Substitutions in a nanobody against topoisomerase II

The target is topoisomerase II, possibly a single domain of it: MRMTASLLMANPRDEEEDDMALLCCHGTAGEMFLMTRFPDEEELEITLGEEPYLLRDLKVTLSAKRLLVEVAARDADVFGGDDVLEIEHASDGADRAEIEETLRILLAGVGTLEIN

The starting nanobody, numbered sequentially and not by an antibody scheme: EVQLVESGGGLVQPGGSLRLSCAASGFSVGSSIVGWFRQAPGQEREFVALILGIKGATDYSDSAKGRFTISRDNAKNTVYLQMNSLKPEDTGVYFCAAILLVPRNLGLGPPAYWGQGTQVTVSS

All structures and outcomes here are computed, and none has been checked by experiment.

Problem. What happens to binding if we make the substitution D59G in the nanobody?

Solution. Predicted binding gets far weaker. D59, in CDR2, hydrogen-bonds to target S6 and H26 and rests against S6 and L7. Glycine has no side chain to do this work, and the variant cannot be placed reliably on the target, which suggests a lost anchor. The starting design remains the incumbent, our best so far.

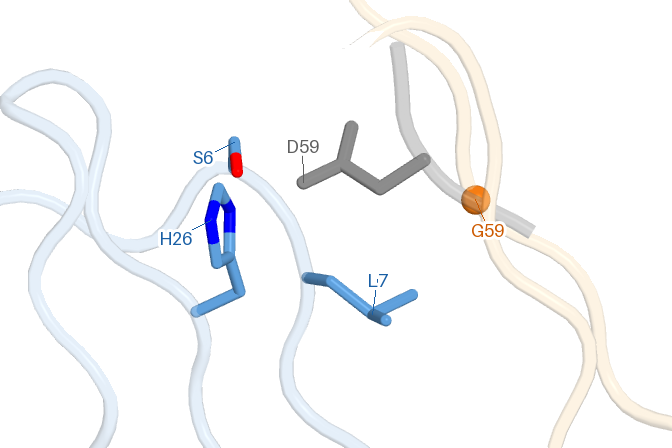
D59G beside target S6, L7 and H26, with the old side chain gray, the new residue orange and the target's residues blue. Dashes in these pictures mark polar contacts in a single prediction; the discussion ignores those that don't recur across predictions.

Problem. Is D59E an upgrade over the incumbent?

Solution. No, it is a large predicted downgrade. Glutamate keeps the negative charge but carries it one carbon farther out, and again no trustworthy arrangement of the complex emerges. Charge alone is apparently insufficient beside target S6 and H26; reach seems to matter too.

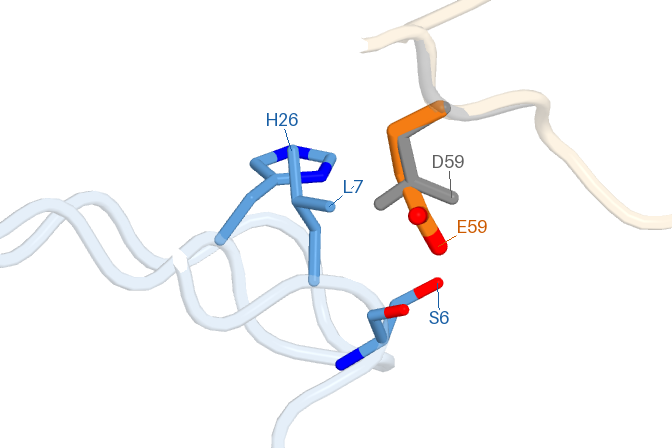
D59E laid onto the earlier design's pose, with target S6, L7 and H26.

Problem. How does the A112D variant bind compared with the incumbent?

Solution. It is predicted to bind about as well. A112, in CDR3, only grazes target E50, and aspartate finds no lasting partner. A position so peripheral can probably absorb a new charge. We keep alanine.

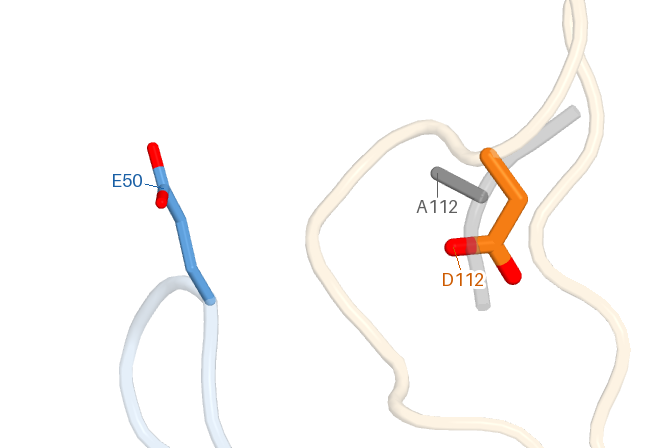
A112D near target E50.

Problem. Does N105R affect how the nanobody binds?

Solution. It seems to: predicted binding improves. N105, in CDR3, hardly reaches target E45, whereas arginine forms salt bridges with target D18, D40 and E41 and leans on F38. A long, positive side chain plausibly suits this acidic patch. The pose also shifts, bringing binder I99 against target M32, binder V102 against target F38, and binder R104 into a salt bridge with target E45. R105 is carried forward.

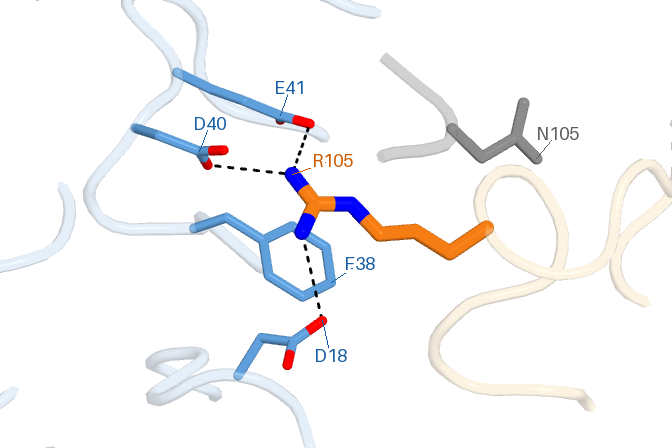
N105R with target D18, F38, D40 and E41, the old binder laid onto the new pose.

Problem. Does I99Y make a better binder, a worse one or an equivalent?

Solution. A worse one, by prediction. In CDR3, tyrosine keeps isoleucine's contact with target M32, adds L34 and hydrogen-bonds to the backbone of G49. But binder I33 loses target L34, and binder V102 and R105 leave target F38 as binder P103 meets it. The larger ring may cost its neighbours more than it earns. I99 stays.

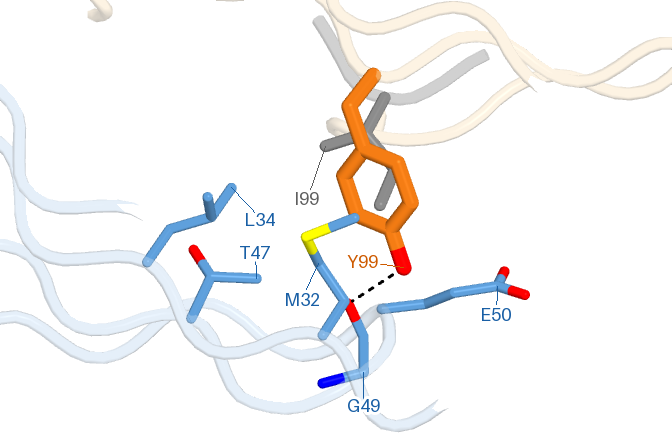
I99Y among target M32, L34, T47, G49 and E50.

Problem. What happens to binding if we go with L52F?

Solution. Modelled binding weakens sharply. At this CDR2 position, leucine and phenylalanine both lie against target strand residues L7, M9 and C24. Elsewhere, binder P103 gains target F38, but binder I33, D59 and L101 lose their packing against target L34, S6 and M20, respectively. The ring may be too bulky to let the surrounding interface close, and we leave it behind.

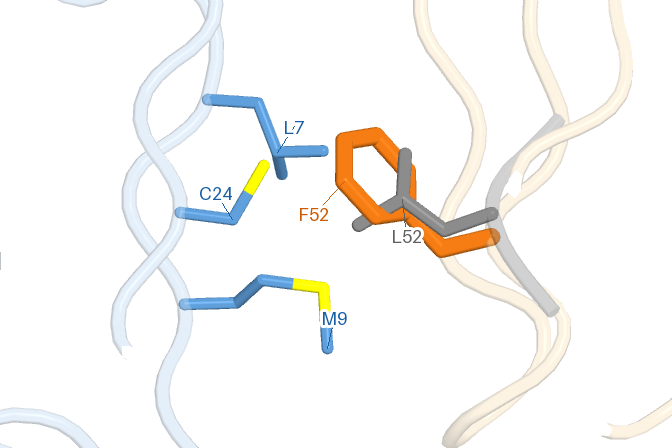
L52F against target L7, M9 and C24.

Problem. Is P111W an upgrade over the incumbent?

Solution. Yes, it is a predicted upgrade. In CDR3, proline touches target E50 and P52, while tryptophan lies against target M32, a good nonpolar partner for an aromatic ring. Binder P110 also reaches M32, binder V102 meets target E17, and binder G109 gains a backbone-to-backbone hydrogen bond with target E50. Binder I33, L52 and R105 give up target L34, L7 and F38, respectively. The benefit may come from the whole loop resettling. W111 joins the incumbent.

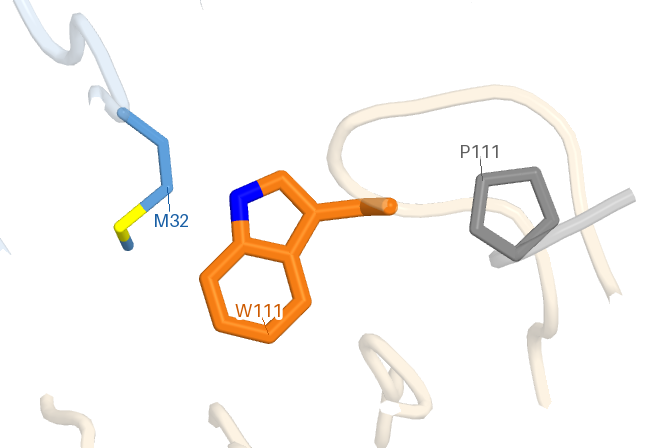
P111W with target M32, the old binder laid onto the new pose.

Problem. How does the D59S variant compare with the incumbent?

Solution. It is predicted to bind far more weakly. Serine still hydrogen-bonds to target S6 and H26 and touches L7, though its packing against S6 is gone. Binder L52 and P103 gain target L7 and F38, while binder V102 loses target E17. These modest changes hardly explain the drop. Together with the glycine and glutamate results, it suggests that both aspartate's charge and its length matter. D59 stays.

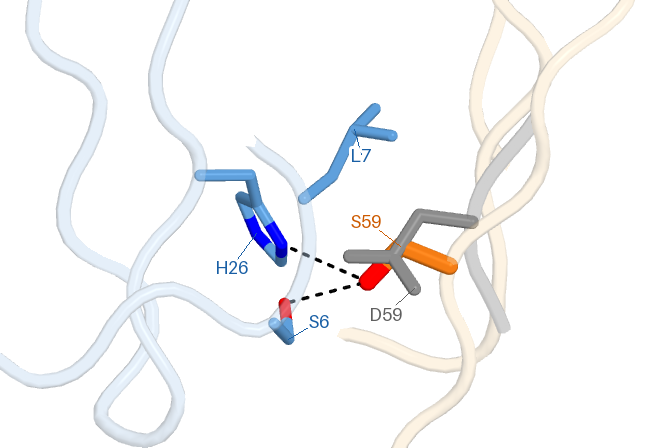
D59S beside target S6, L7 and H26.

Problem. Does L108R affect binding?

Solution. It doesn't appear to in the prediction. L108, in CDR3, rests on target E51, whereas arginine merely brushes E50. Binder R105 picks up a salt bridge with target E41 and contact with target L54, to no net advantage. Nearby acids evidently do not guarantee a reward for positive charge. We keep leucine.

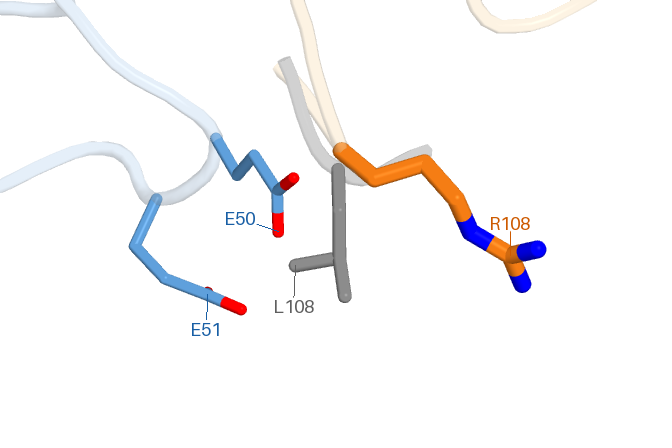
L108R near target E50 and E51.

Problem. Is L108S better, worse or equivalent?

Solution. Equivalent, as computed. Leucine's contact with target E51 gives way to a hydrogen bond between serine's backbone and that of target E50. The exchange may be even, or the leucine side chain may contribute little. The incumbent stands.

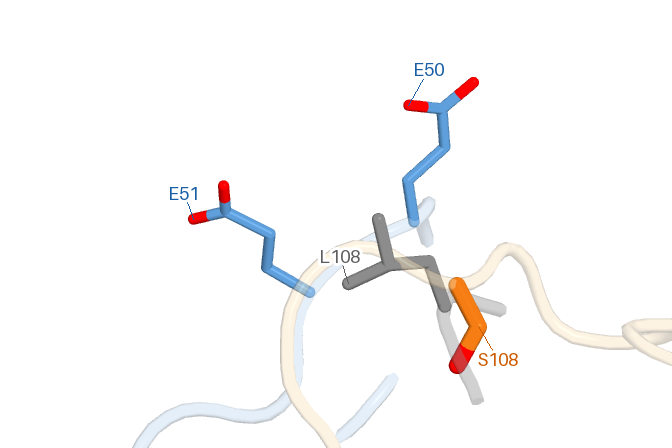
L108S near target E50 and E51.

Problem. What happens to binding with P110M?

Solution. Very little; predicted binding is roughly unchanged. P110, in CDR3, touches target M32, and methionine extends this to L34, T47 and G49. Perhaps the wider contact is offset by losing proline's rigidity. Proline stays.

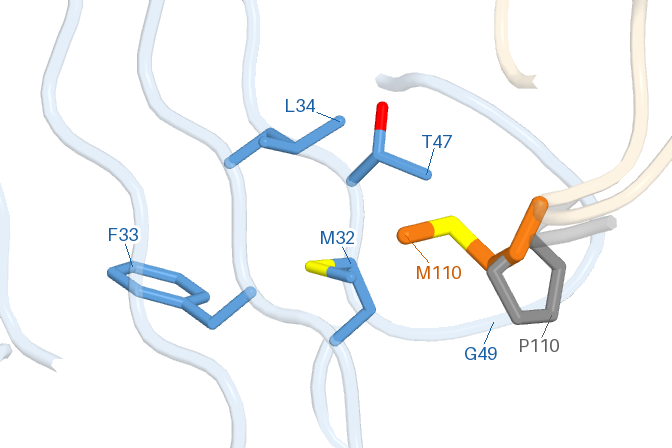
P110M among target M32, F33, L34, T47 and G49.

Problem. Is A57S an upgrade over the incumbent?

Solution. No, it is a predicted sideways move. Both small residues sit against target L7 from CDR2, and the new hydroxyl finds no hydrogen bond to the target. Binder K55 gains contact with target M9, while binder R104 loses its salt bridge with target E41. We retain alanine.

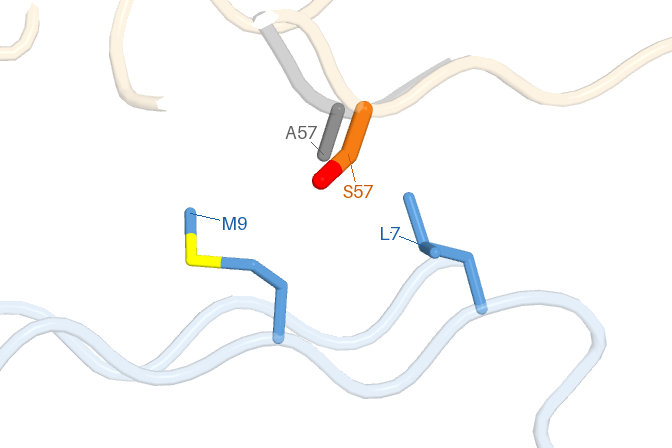
A57S beside target L7 and M9.

Problem. How does the I54T variant bind compared with the incumbent?

Solution. Its expected binding is much the same. I54, in CDR2, touches target N11 and D14, and threonine touches D14 and E16. This polar loop seems equally content with either modest, branched side chain. Isoleucine remains.

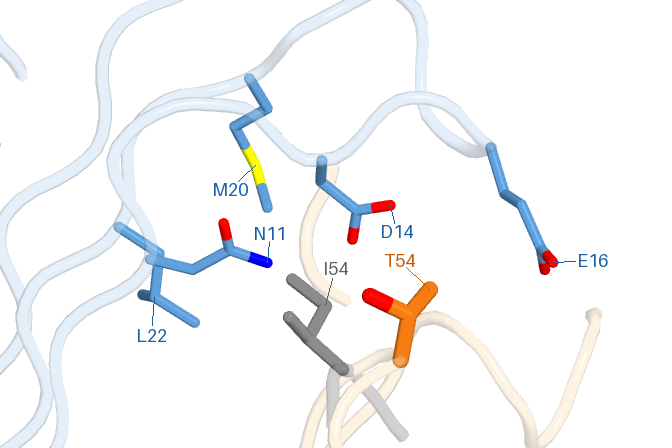
I54T with target N11, D14, E16, M20 and L22.

Problem. Does L52V affect how the nanobody binds?

Solution. It seems to: computed binding improves. Valine is one carbon smaller, yet keeps leucine's contacts with target M9 and C24, and binder K55 now settles against M9 too. Recall that phenylalanine fares far worse here. Both steps suggest a tight space where a compact nonpolar side chain lets CDR2 sit more comfortably. V52 is carried forward.

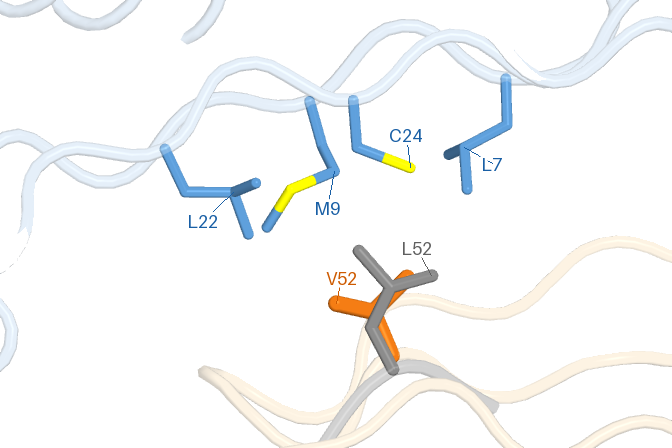
L52V with target L7, M9, L22 and C24.

Problem. Does L50H make a better binder, a worse one or an equivalent?

Solution. A far worse one, by prediction. L50, in CDR2, lies against target H26, the same residue that binder D59 hydrogen-bonds to. With histidine, the nanobody's placement becomes uncertain, so there are no new contacts to read. A polar ring may be a poor replacement for leucine's nonpolar surface. L50 stays.

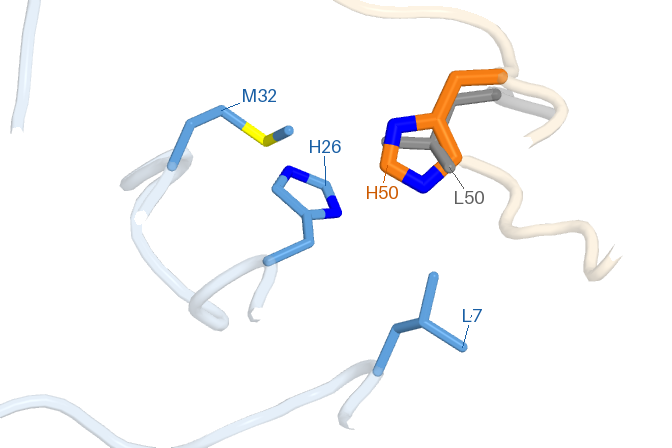
L50H with target L7, H26 and M32.

Problem. What happens to binding if we choose L108T?

Solution. Predicted binding stays about level. In the current incumbent, leucine only skims target E50, and threonine does likewise. Binder R105 gains a salt bridge with target E45 and a hydrogen bond to target T47 without tipping the balance. Position 108 again looks tolerant, and the incumbent is unchanged.

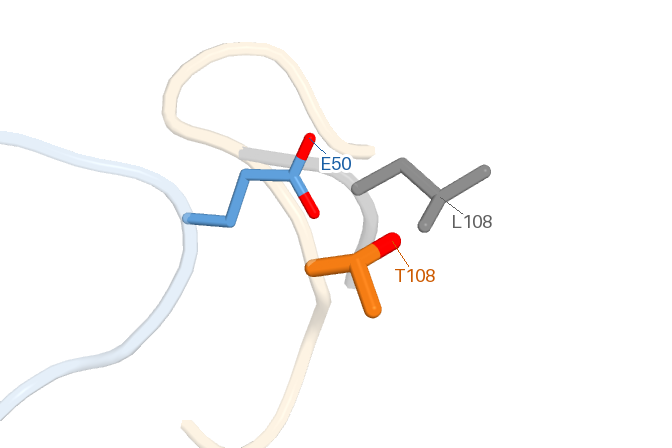
L108T near target E50.

Problem. Is I54W an upgrade over the incumbent?

Solution. No, it is a steep predicted downgrade. Isoleucine now touches target D14, whereas tryptophan reaches across to M9, N11, L22 and C24. Meanwhile binder K55 loses target N11 and binder A57 loses target L7. The large ring probably intrudes on a surface that the rest of CDR2 already occupies. We keep I54.

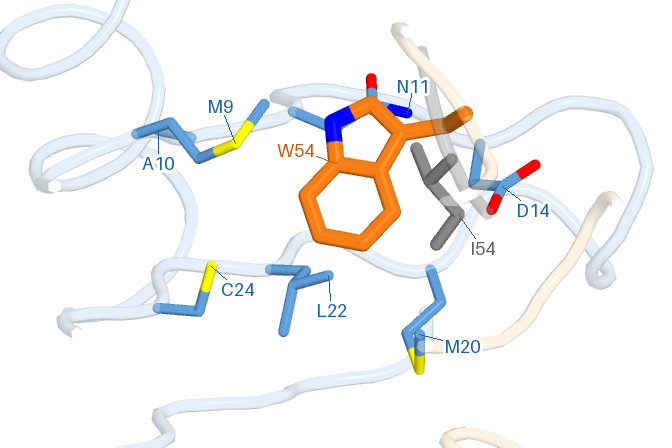
I54W among target M9, N11, D14, L22 and C24.

Problem. How does the S31K variant bind compared with the incumbent?

Solution. It is modelled to bind about equally. S31, in CDR1, touches and hydrogen-bonds to target E17; lysine, despite its complementary charge, holds no consistent contact. Binder I54 also loses target D14, while binder R105 gains a salt bridge with target E45 and a hydrogen bond to target T47. These changes may cancel out. Serine stays.

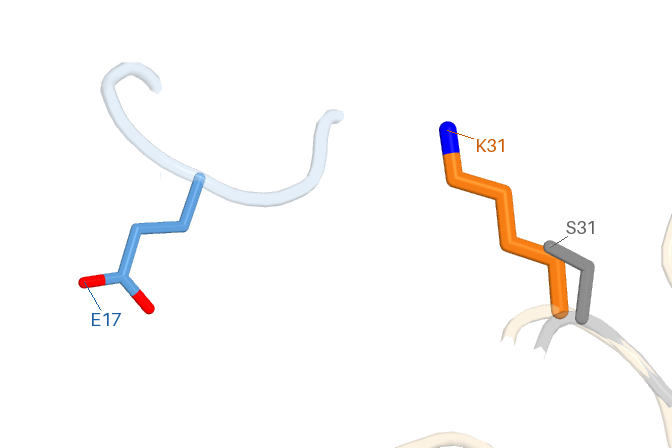
S31K near target E17.

The best design overall carries L52V, N105R and P111W, and is predicted to bind far better than the start, with a confidently modelled interface: EVQLVESGGGLVQPGGSLRLSCAASGFSVGSSIVGWFRQAPGQEREFVALIVGIKGATDYSDSAKGRFTISRDNAKNTVYLQMNSLKPEDTGVYFCAAILLVPRRLGLGPWAYWGQGTQVTVSS

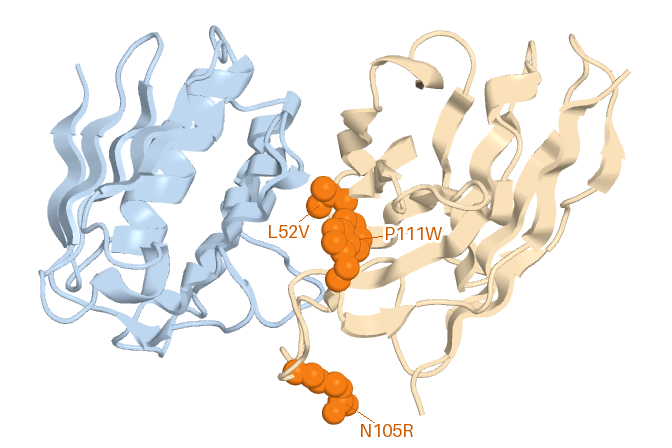
The whole final complex, with the target pale blue, the binder pale orange and the side chains that differ from the start as orange spheres.

What, then, does this target want? The predictions favor a closely fitted CDR2 on the target's strands. They favor aspartate at binder position 59, facing target S6 and H26, leucine at 50 against that same histidine, and a compact valine at 52 against target M9 and C24. Around these, framework F47 touches target H26 and the small binder A57 covers target L7 and M9. Binder K55 hydrogen-bonds to the backbone of target A10 and forms a salt bridge with target E98, although no step tests K55 or F47.

In CDR3, the predictions favor isoleucine over tyrosine at 99, against target M32, along with arginine at 105 and tryptophan at 111. When introduced, R105 meets the target's acidic patch and W111 meets M32. Neither is among the steady contacts of the final complex, so their benefit may lie partly in how they position the loop. The substitutions tried at binder positions 31, 57, 108, 110 and 112 make little predicted difference, as does threonine at 54.

The predictions argue against replacing D59, even conservatively, against histidine at 50, and against large aromatics at 52, 54 or 99, where the ring finds contacts of its own while other binder residues lose theirs.